User: Which surface of this HIT family protein does the antibody Fv cover?

Target: MCLFCRIIHQEIPSYKIYEDEHTYAFLDIFPMSKGHTLVVPKHHSEHVLEASDETIHRCFEVIKIITKHYDEVLKATGYNIVSNVHESSGQSVFHTHFHIIPRYKVDHHLFESFKQVKEQIDLFSLHQDIKL

Starting design: VH: EVQLVESGGGLVQPGGSLRLSCAASGFTFSFNVDNWVRQAPGKGLEWVANIYNILNVTYYVDSVRGRFTISRDNAKNSLYLQMNSLRAEDTAVYYCARIDMEDYYKDYFYIKYWGQGTLVTVSS VL: DIQMTQSPSTLSASVGDRVTITCRASQSISNYLAWYQQKPRKAPKLLIYKASSLQSGVPSRFSGSGSGTEFTLTISSLQPDDFATYYCQQYSKTPYTFGGGTKVEIK

Folding the sequences together gives this model.
């Protein structure tokens, strides 16, 4: 049992955006941008890489519905769609969820948090080691 | 240092009203869940009500629903309990209690901080 | 509402004794259980959260265990400071009910 399971079952209150039989979506109360929304499947899995293909598909149907709505009501001009896997990526709740982070004109803040890895990756050797 | 200080307790007749206050200080401003917990003389602890301040959602124990109203003034960092239609069984020490929500995503919804309490006596 | 049944209601023990207090929920609360210590005319103090996690500053002689419906608080070697009343509380669903309390008295 996790925080998001308790939110889905209304044990913890939330600002609900969307709900159907399989999917629940609500506002993040510590938003990274106006309209920061969490889309969660009702069936519990710990992260997106454990979720079934059907679950992922249904979540993305909901993401498309919500972002189309936010185009109109928030005048959002872009979105980051993010799902963190494991603690090293920043996952803090071990229930599969997708962040919808609306962006607005001249807003580039997410990519300012990412920095290119400094020189020390031999891409040719790496490619030989990891290619399928 | 974090601190919760209750005030407003006293003697009141059955059917009367009383408003309790709780001043909070030393807390980092963020999402908070504030509670009232009471203890009748010589008895155990009873959870009474809470409020989720960002969500503005309130919950009550059945015995006080419709008679008590929990509210919060975020500008004053103060919690209130308006008690109406008081009964003898409402006689208790009332504690202000706060859940620490800095780790909201860790599902930490247990009371961590307590005030020292204020006595409410409902008697003819 | 989830009822919390705590036993025993009173317990007599000597310094150095191992003390066990039991709390039972009327339905599963997973691990959403906290333990509090209360001394006369004082506010409660948090000891244990999430059934088994020790709050910072609480002596290691305190431990909690259990999940679902059955929970225990254990004091491995009772000290003079430990004579108090102990309460469990579930925080799974509102109302966040307390157990009836266990008064630990000197024998």
């Amino acid at each position: 049992m996790c925080l998001f399971c308790r939110i889905i079952h209304q044990e913890i209150p939330s600002y609900k955006i969307y709900e159907d039989e399989h999917t629940y979506a609500f506002l993040d109360i510590f938003p990274m941008s106006k309209g920061h929304t969490l889309v969660v499947p009702k069936h519990h899995s710990e992260h997106v890489l454990e979720a079934s293909d059907e679950t992922i598909h249904r979540c993305f149907e909901v993401i498309k519905i919500i972002t189309k709505h936010y185009d109109e009501v928030l005048k959002a001009t872009g979105y980051n769609i993010v799902s963190n896997v494991h603690e090293s990526s920043g996952q803090s709740v071990f229930h599969t969820h997708f962040h919808i982070i609306p962006r607005y004109k001249v807003d580039h803040h997410l990519f300012e948090s990412f920095k290119q890895v400094k020189e020390q990756i031999d891409l040719f050797s790496l490619h030989q080691d990891i290619k399928l | 240092e974090v601190q919760l200080v209750e005030s407003g307790g006293g003697l009141v007749q059955p059917g009367g009203s009383l408003r309790l206050s709780c001043a909070a200080s030393g807390f980092t401003f963020s999402f908070n869940v504030d509670n009232w917990v009471r203890q009748a003389p010589g008895k155990g602890l009873e959870w009474v009500a809470n409020i989720y301040n960002i969500l503005n959602v309130t919950y009550y124990v059945d015995s006080v629903r419709g008679r008590f109203t929990i509210s919060r003034d975020n500008a004053k960092n103060s919690l209130y309990l308006q008690m109406n239609s008081l009964r003898a069984e409402d006689t208790a020490v009332y504690y202000c209690a706060r859940i620490d929500m800095e780790d909201y995503y860790k599902d930490y919804f247990y009371i961590k901080y307590w005030g020292q309490g204020t006595l409410v006596t409902v008697s003819s | 509402d989830i009822q919390m049944t705590q036993s025993p209601s009173t317990l007599s023990a000597s310094v150095g004794d191992r003390v066990t207090i039991t709390c039972r929920a009327s339905q599963s609360i997973s691990n959403y259980l906290a333990w509090y210590q209360q001394k006369p005319r004082k506010a409660p103090k948090l000891l244990i959260y999430k059934a088994s996690s020790l709050q910072s500053g609480v002596p290691s002689r305190f431990s909690g265990s259990g999940s679902g419906t059955e929970f225990t608080l254990t004091i491995s070697s009772l000290q003079p400071d430990d004579f108090a009343t102990y309460y469990c509380q579930q925080y799974s669903k509102t109302p966040y009910t307390f157990g009836g309390g266990t008064k630990v008295e000197i024998k």

Reply: It covers the N-terminal stretch from M1 to Y15, the loop from D28 to F30, and the area around V93. Much of this surface is hydrophobic, with charges at R6, E11 and D28. All structures and binding outcomes here come from computer models, not measurements. Each chain is numbered sequentially, and every candidate is compared with the template, the best design so far.

User: In CDR-H3, heavy-chain Y105 hydrogen-bonds to target D28 and contacts F30 and V93, while heavy-chain D107 touches target L3 and R6, salt-bridging the latter. Are Y105F and D107W together likely to hurt the interaction?

Reply: Yes, a severe loss is predicted, with no reliable binding pose. The pair removes a hydroxyl and a negative charge, and either could matter.

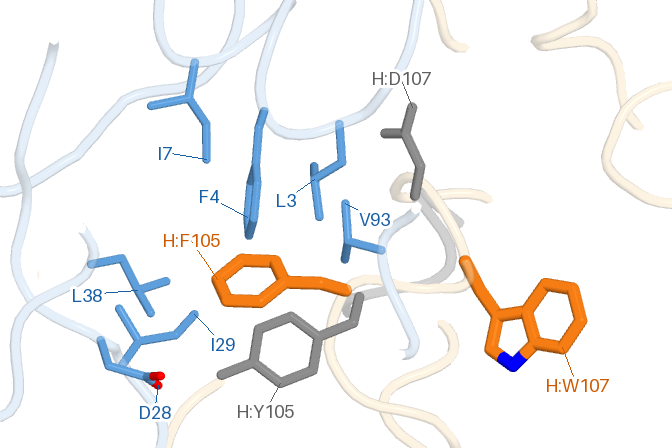
Heavy-chain Y105F and D107W near target L3, D28 and V93, with old side chains gray, new ones orange and target residues blue. Dashes in these pictures mark polar contacts in a single prediction; only those that persist from model to model count as bonds in the text.

User: Light-chain Y96, in CDR-L3, only grazes target I12. Is Y96F, paired with heavy-chain D107L, expected to increase affinity?

Reply: No, a large decrease is expected, and the model cannot place the antibody confidently. Leucine cannot salt-bridge target R6, a plausible cause, though the two mutations aren't separated.

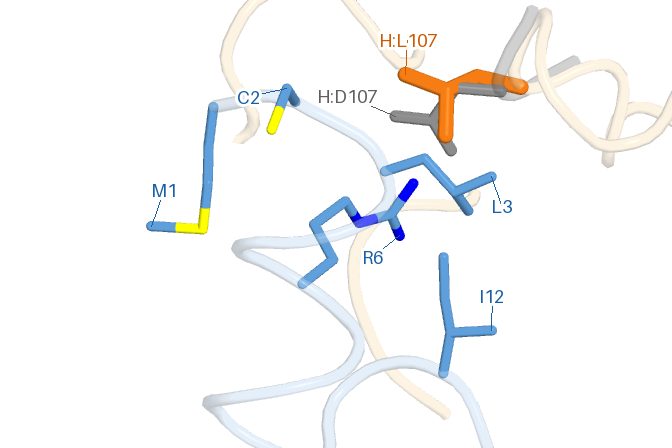
Heavy-chain D107L near target L3 and R6.

User: Does combining heavy-chain Y105I with light-chain Y96K strengthen binding?

Reply: No, predicted binding gets much weaker, without a dependable pose. Isoleucine cannot hydrogen-bond to target D28, and lysine may put a charge near hydrophobic target I12. Either could be responsible.

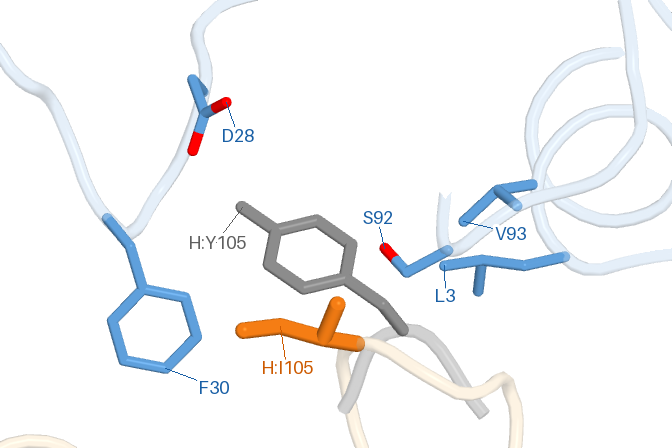
Heavy-chain Y105I near target D28, F30 and V93.

User: Heavy-chain Y52, in CDR-H2, rests on target P13. Is the Y52V variant predicted to bind more strongly?

Reply: No, it appears to bind far more weakly, and its placement is uncertain. Aromatic rings stack well against proline, and valine is probably too small to substitute.

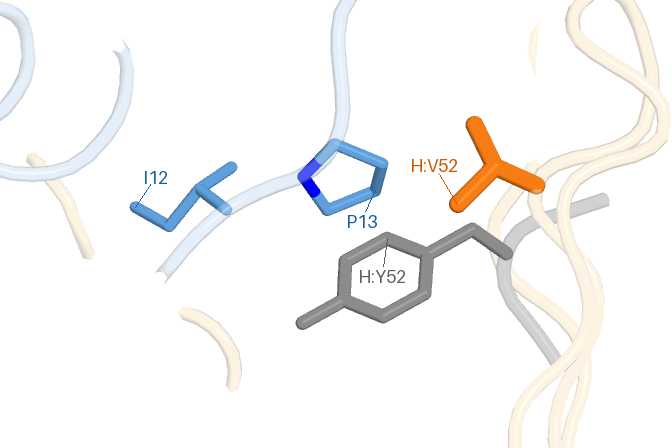
Heavy-chain Y52V near target I12 and P13.

User: Is heavy-chain D107Y alone, at the salt bridge to target R6, likely to hurt the interaction?

Reply: Yes, it likely hurts badly, leaving no trustworthy pose. This mutation isolates the position, suggesting that it needs the negative charge, a small side chain, or both.

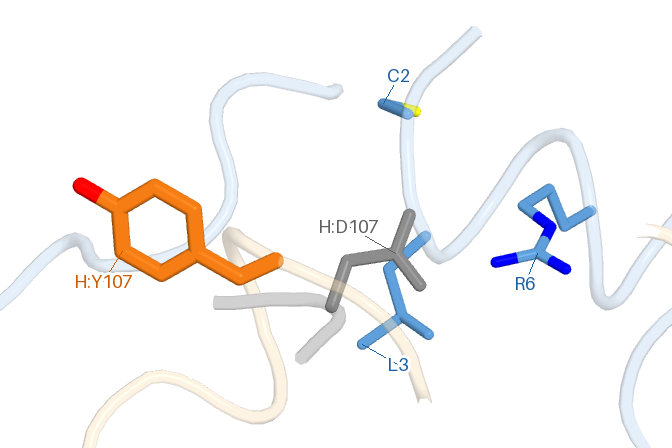
Heavy-chain D107Y near target L3 and R6.

User: Light-chain S92 has a backbone hydrogen bond with target R6. Is S92T, with light-chain Y96N beside target I12, expected to increase affinity?

Reply: No real change is expected, so the template stays. Threonine keeps the backbone bond, asparagine makes no lasting contact, and heavy-chain D107 gains a hydrogen bond to the backbone of target L3. The light-chain Y96 ring seems dispensable here.

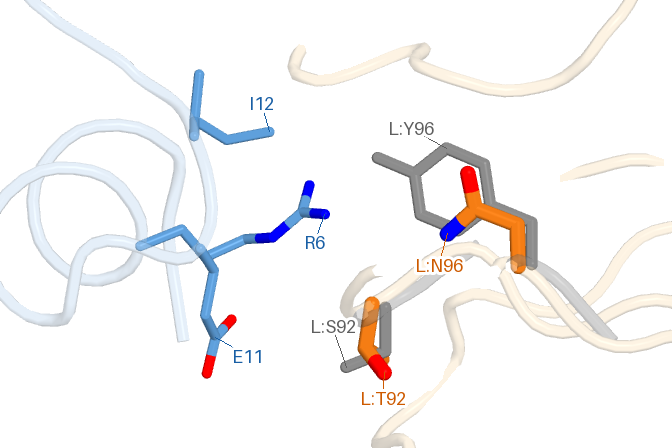
Light-chain S92T and Y96N near target R6, E11 and I12.

User: Light-chain Y91 also has a backbone bond with target R6. Do light-chain Y91Q and S92L, plus heavy-chain Y52W over target P13, strengthen binding?

Reply: Yes, predicted binding strengthens, and all three enter the template. Tryptophan covers target I12 as well as P13, and leucine reaches target E11. Both backbone bonds survive, although heavy-chain D107 loses its packing against target R6. Broader coverage probably helps, but no single mutation can take the credit.

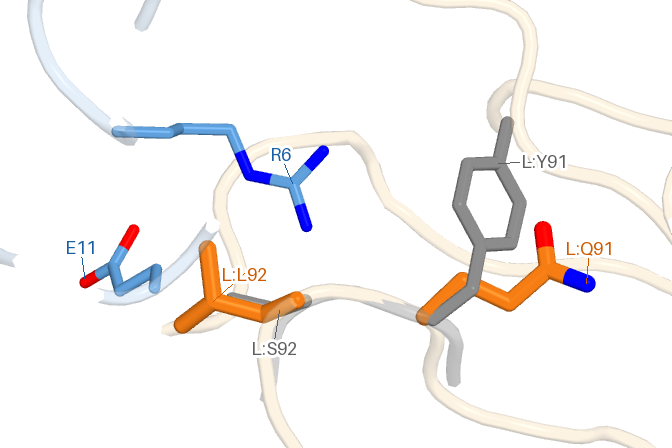
Light-chain S92L and Y91Q near target R6 and E11.

User: Heavy-chain F31, in CDR-H1, contacts target I29 and F30, and heavy-chain F109 contacts target L3 and I12. Is a variant with F31Y, F109Y and, beside target E11, light-chain L92R predicted to bind more strongly?

Reply: No, it appears weaker. Arginine adds a salt bridge with target E11, but heavy-chain Y31 loses target I29 and heavy-chain Y109 has no stable contact. The hydroxyls may suit these hydrophobic spots poorly, outweighing the new charge pair.

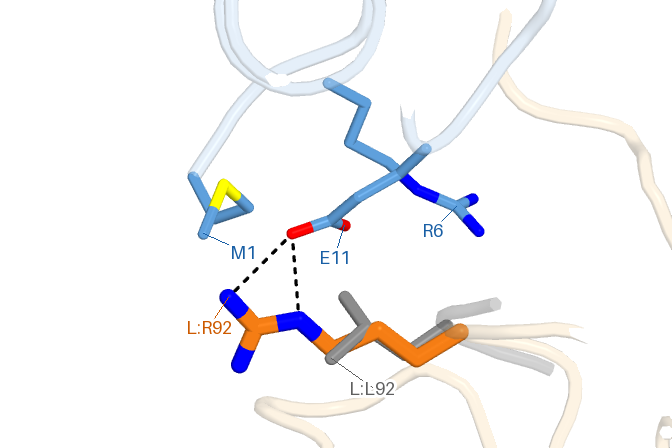
Light-chain L92R near target R6 and E11.

User: Are heavy-chain Y105N, by target D28, and light-chain L92F, by target R6 and E11, likely to hurt the interaction?

Reply: Yes, the predicted damage is large, and no convincing pose emerges. Asparagine lacks tyrosine's reach and ring, though the bulkier phenylalanine could also contribute.

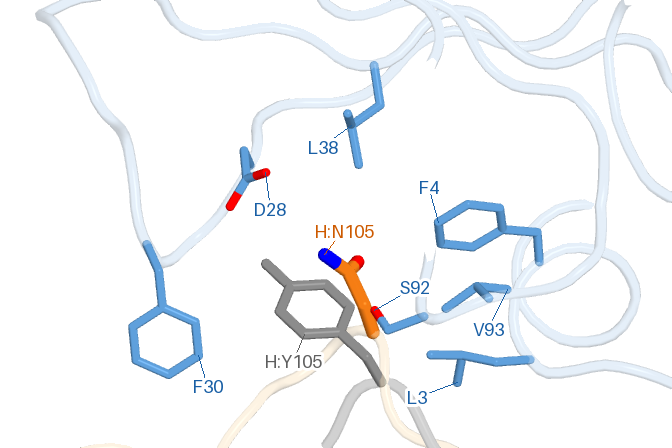
Heavy-chain Y105N near target D28, F30 and V93.

User: Heavy-chain V57 touches target P13, heavy-chain Y104 lies against target L3, I29 and F30, and light-chain Y32, in CDR-L1, meets target R6. Are V57L, Y104L and Y32F together expected to increase affinity?

Reply: No, a steep decrease is expected, with no reliable pose. Losing the heavy-chain ring that spans three hydrophobic residues is a reasonable suspect, but the other two mutations aren't cleared.

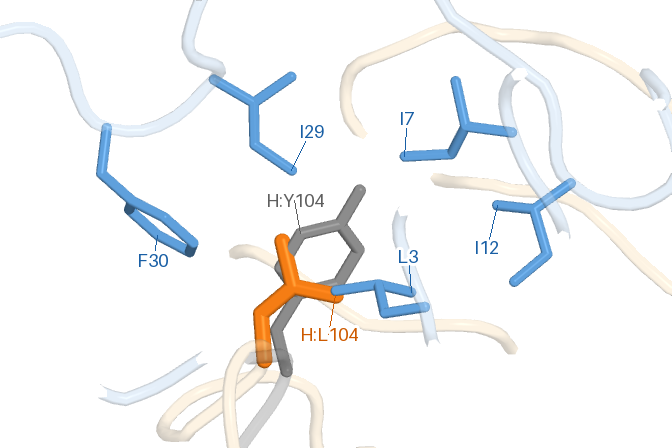
Heavy-chain Y104L near target L3, I29 and F30.

User: Heavy-chain Y108, in CDR-H3, makes no steady contact with the target. Does Y108L strengthen binding?

Reply: Yes, in the prediction it does, and it joins the template. Leucine makes no steady contact either, but heavy-chain F29 now meets target F30. The effect is presumably indirect, perhaps through loop shape.

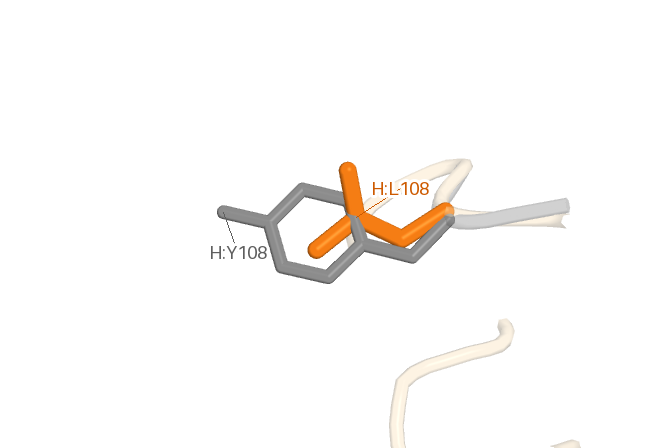
Heavy-chain Y108L, with no target residue close enough to draw.

User: Heavy-chain E102, in the same loop, also has no lasting contact. Is the E102D variant predicted to bind more strongly?

Reply: No, it appears to bind more weakly. Aspartate stays off the target, and heavy-chain F29 loses target F30. Shortening the side chain may shift the neighboring loops.

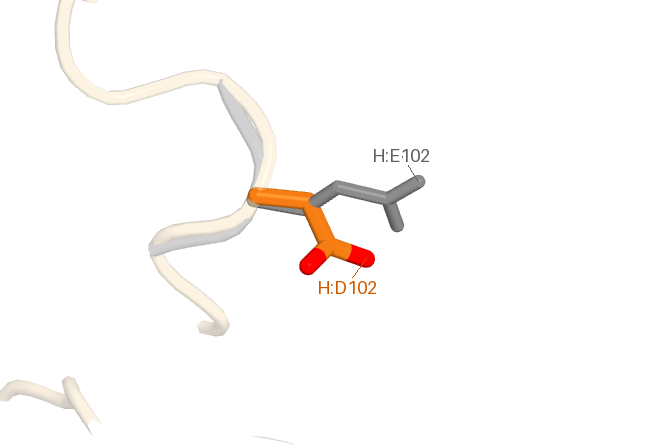
Heavy-chain E102D, with no target residue nearby.

User: Light-chain N31, in CDR-L1, doesn't engage the target steadily. Is N31S likely to hurt the interaction?

Reply: No, predicted binding stays about the same, and the template keeps asparagine. Serine doesn't engage either, so this swap of small polar residues probably matters little.

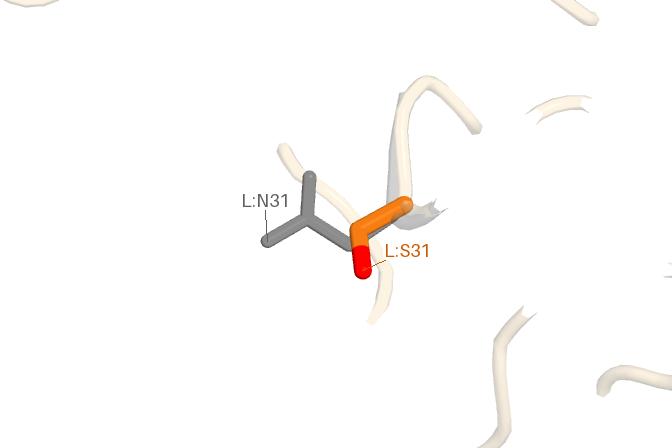
Light-chain N31S, with no target residue in range.

User: Is heavy-chain Y105L alone, replacing the tyrosine that meets target D28, F30 and V93, expected to increase affinity?

Reply: No, a decrease is expected. Leucine keeps only target F30. Elsewhere, heavy-chain F29 loses target F30, and heavy-chain I54 loses its backbone hydrogen bond with target Y15. Hydrophobicity alone seems insufficient here, since tyrosine offers both a broad ring and a hydroxyl for the acid.

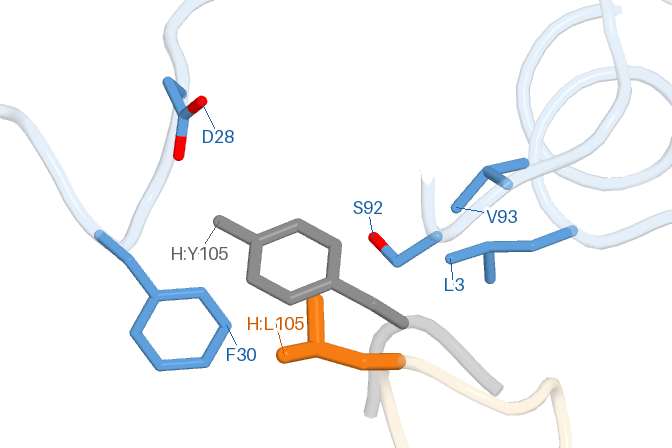
Heavy-chain Y105L near target D28, F30 and V93.

User: Heavy-chain S30, in CDR-H1, has no steady contact, and heavy-chain M101, in CDR-H3, just brushes target I29 and F30. Do S30R and M101E strengthen binding?

Reply: Yes, modeled binding strengthens, and both enter the template. Arginine lies against target F30, while heavy-chain F29 loses that contact and the glutamate makes no steady one. Heavy-chain N56 gains a hydrogen bond to target Y15. Arginine often pairs well with aromatic rings, which may help, but neither mutation is isolated.

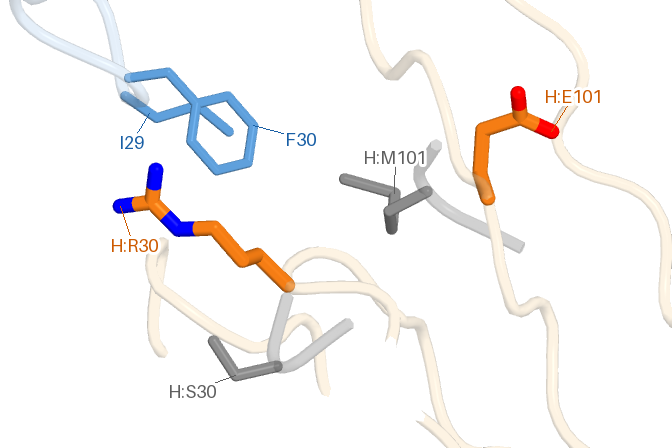
Heavy-chain S30R and M101E near target I29 and F30.

User: Light-chain Y32 now touches target M1 and R6. Is a variant with Y32R and, at the salt bridge to target R6, heavy-chain D107E predicted to bind more strongly?

Reply: No, it appears weaker. Glutamate keeps the salt bridge and packing. The new arginine hydrogen-bonds to the backbone of target M1 but sits close to target R6. Repulsion between those positive charges is a plausible cause, though the longer acid may also cost something.

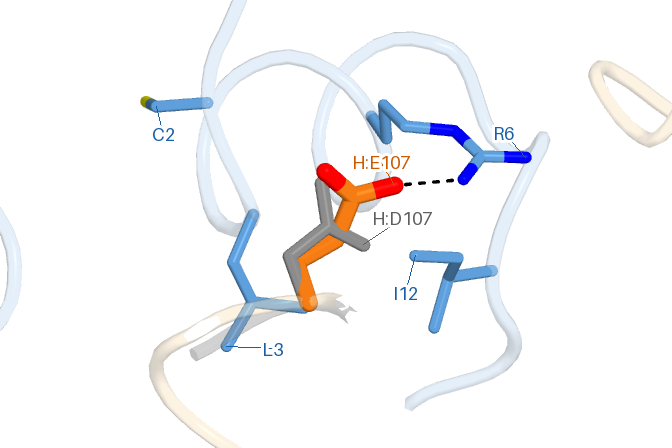
Heavy-chain D107E near target L3 and R6.

User: Light-chain K93 contacts target E11. Is K93I likely to hurt when combined with heavy-chain Y104H and Y105T, which replace the two tyrosines around target F30?

Reply: Yes, the combination is predicted to hurt. Histidine keeps target I29 and F30 but loses L3, threonine keeps only target V93, and isoleucine still touches target E11. Heavy-chain N56 also loses its bond to target Y15. The smaller CDR-H3 side chains probably cover too little, though the lost lysine charge may contribute.

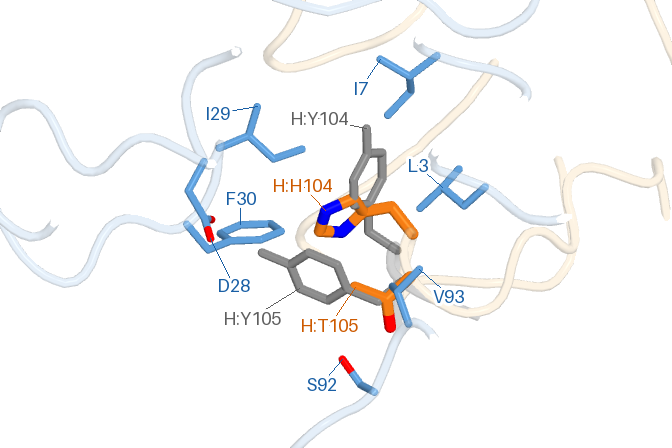
Heavy-chain Y104H and Y105T near target L3, D28, F30 and V93.

User: Which design is best overall?

Reply: The one with heavy-chain S30R, Y52W, M101E and Y108L and light-chain Y91Q and S92L. It is predicted to bind far better than the start, with a confidently modeled interface.

Final design: VH: EVQLVESGGGLVQPGGSLRLSCAASGFTFRFNVDNWVRQAPGKGLEWVANIWNILNVTYYVDSVRGRFTISRDNAKNSLYLQMNSLRAEDTAVYYCARIDEEDYYKDLFYIKYWGQGTLVTVSS VL: DIQMTQSPSTLSASVGDRVTITCRASQSISNYLAWYQQKPRKAPKLLIYKASSLQSGVPSRFSGSGSGTEFTLTISSLQPDDFATYYCQQQLKTPYTFGGGTKVEIK

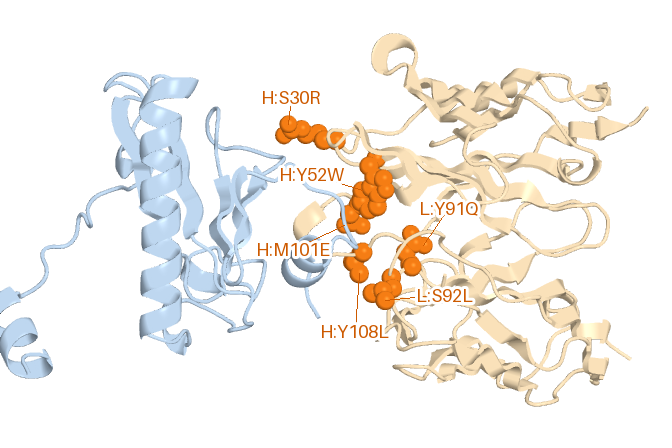
The final complex, with the target pale blue, the binder pale orange and side chains that differ from the start as orange spheres.

User: What does this target want from a binder?

Reply: The predictions favor aromatic cover for its hydrophobic patch. Heavy-chain F31, Y104 and F109 share target L3, I12, I29 and F30, although the evidence for each comes from combined mutations. Single mutations support a large ring at heavy-chain 52 over target P13, tyrosine at heavy-chain 105 for target D28, and an acid at heavy-chain 107, preferably aspartate, for target R6.

Around that core, the best model has backbone hydrogen bonds from light-chain 91 and 92 to target R6, which tolerate several side chains, and from heavy-chain 54 and 55 to target Y15. It also places arginine at heavy-chain 30 against target F30. Off the interface, leucine at heavy-chain 108 and glutamate at 102 are favored.

The predictions argue against shrinking the contacting aromatics or replacing the acid at heavy-chain 107 with a hydrophobic residue. More tentatively, they disfavor hydroxyls on heavy-chain F31 and F109 and a positive charge at light-chain 32, beside target R6.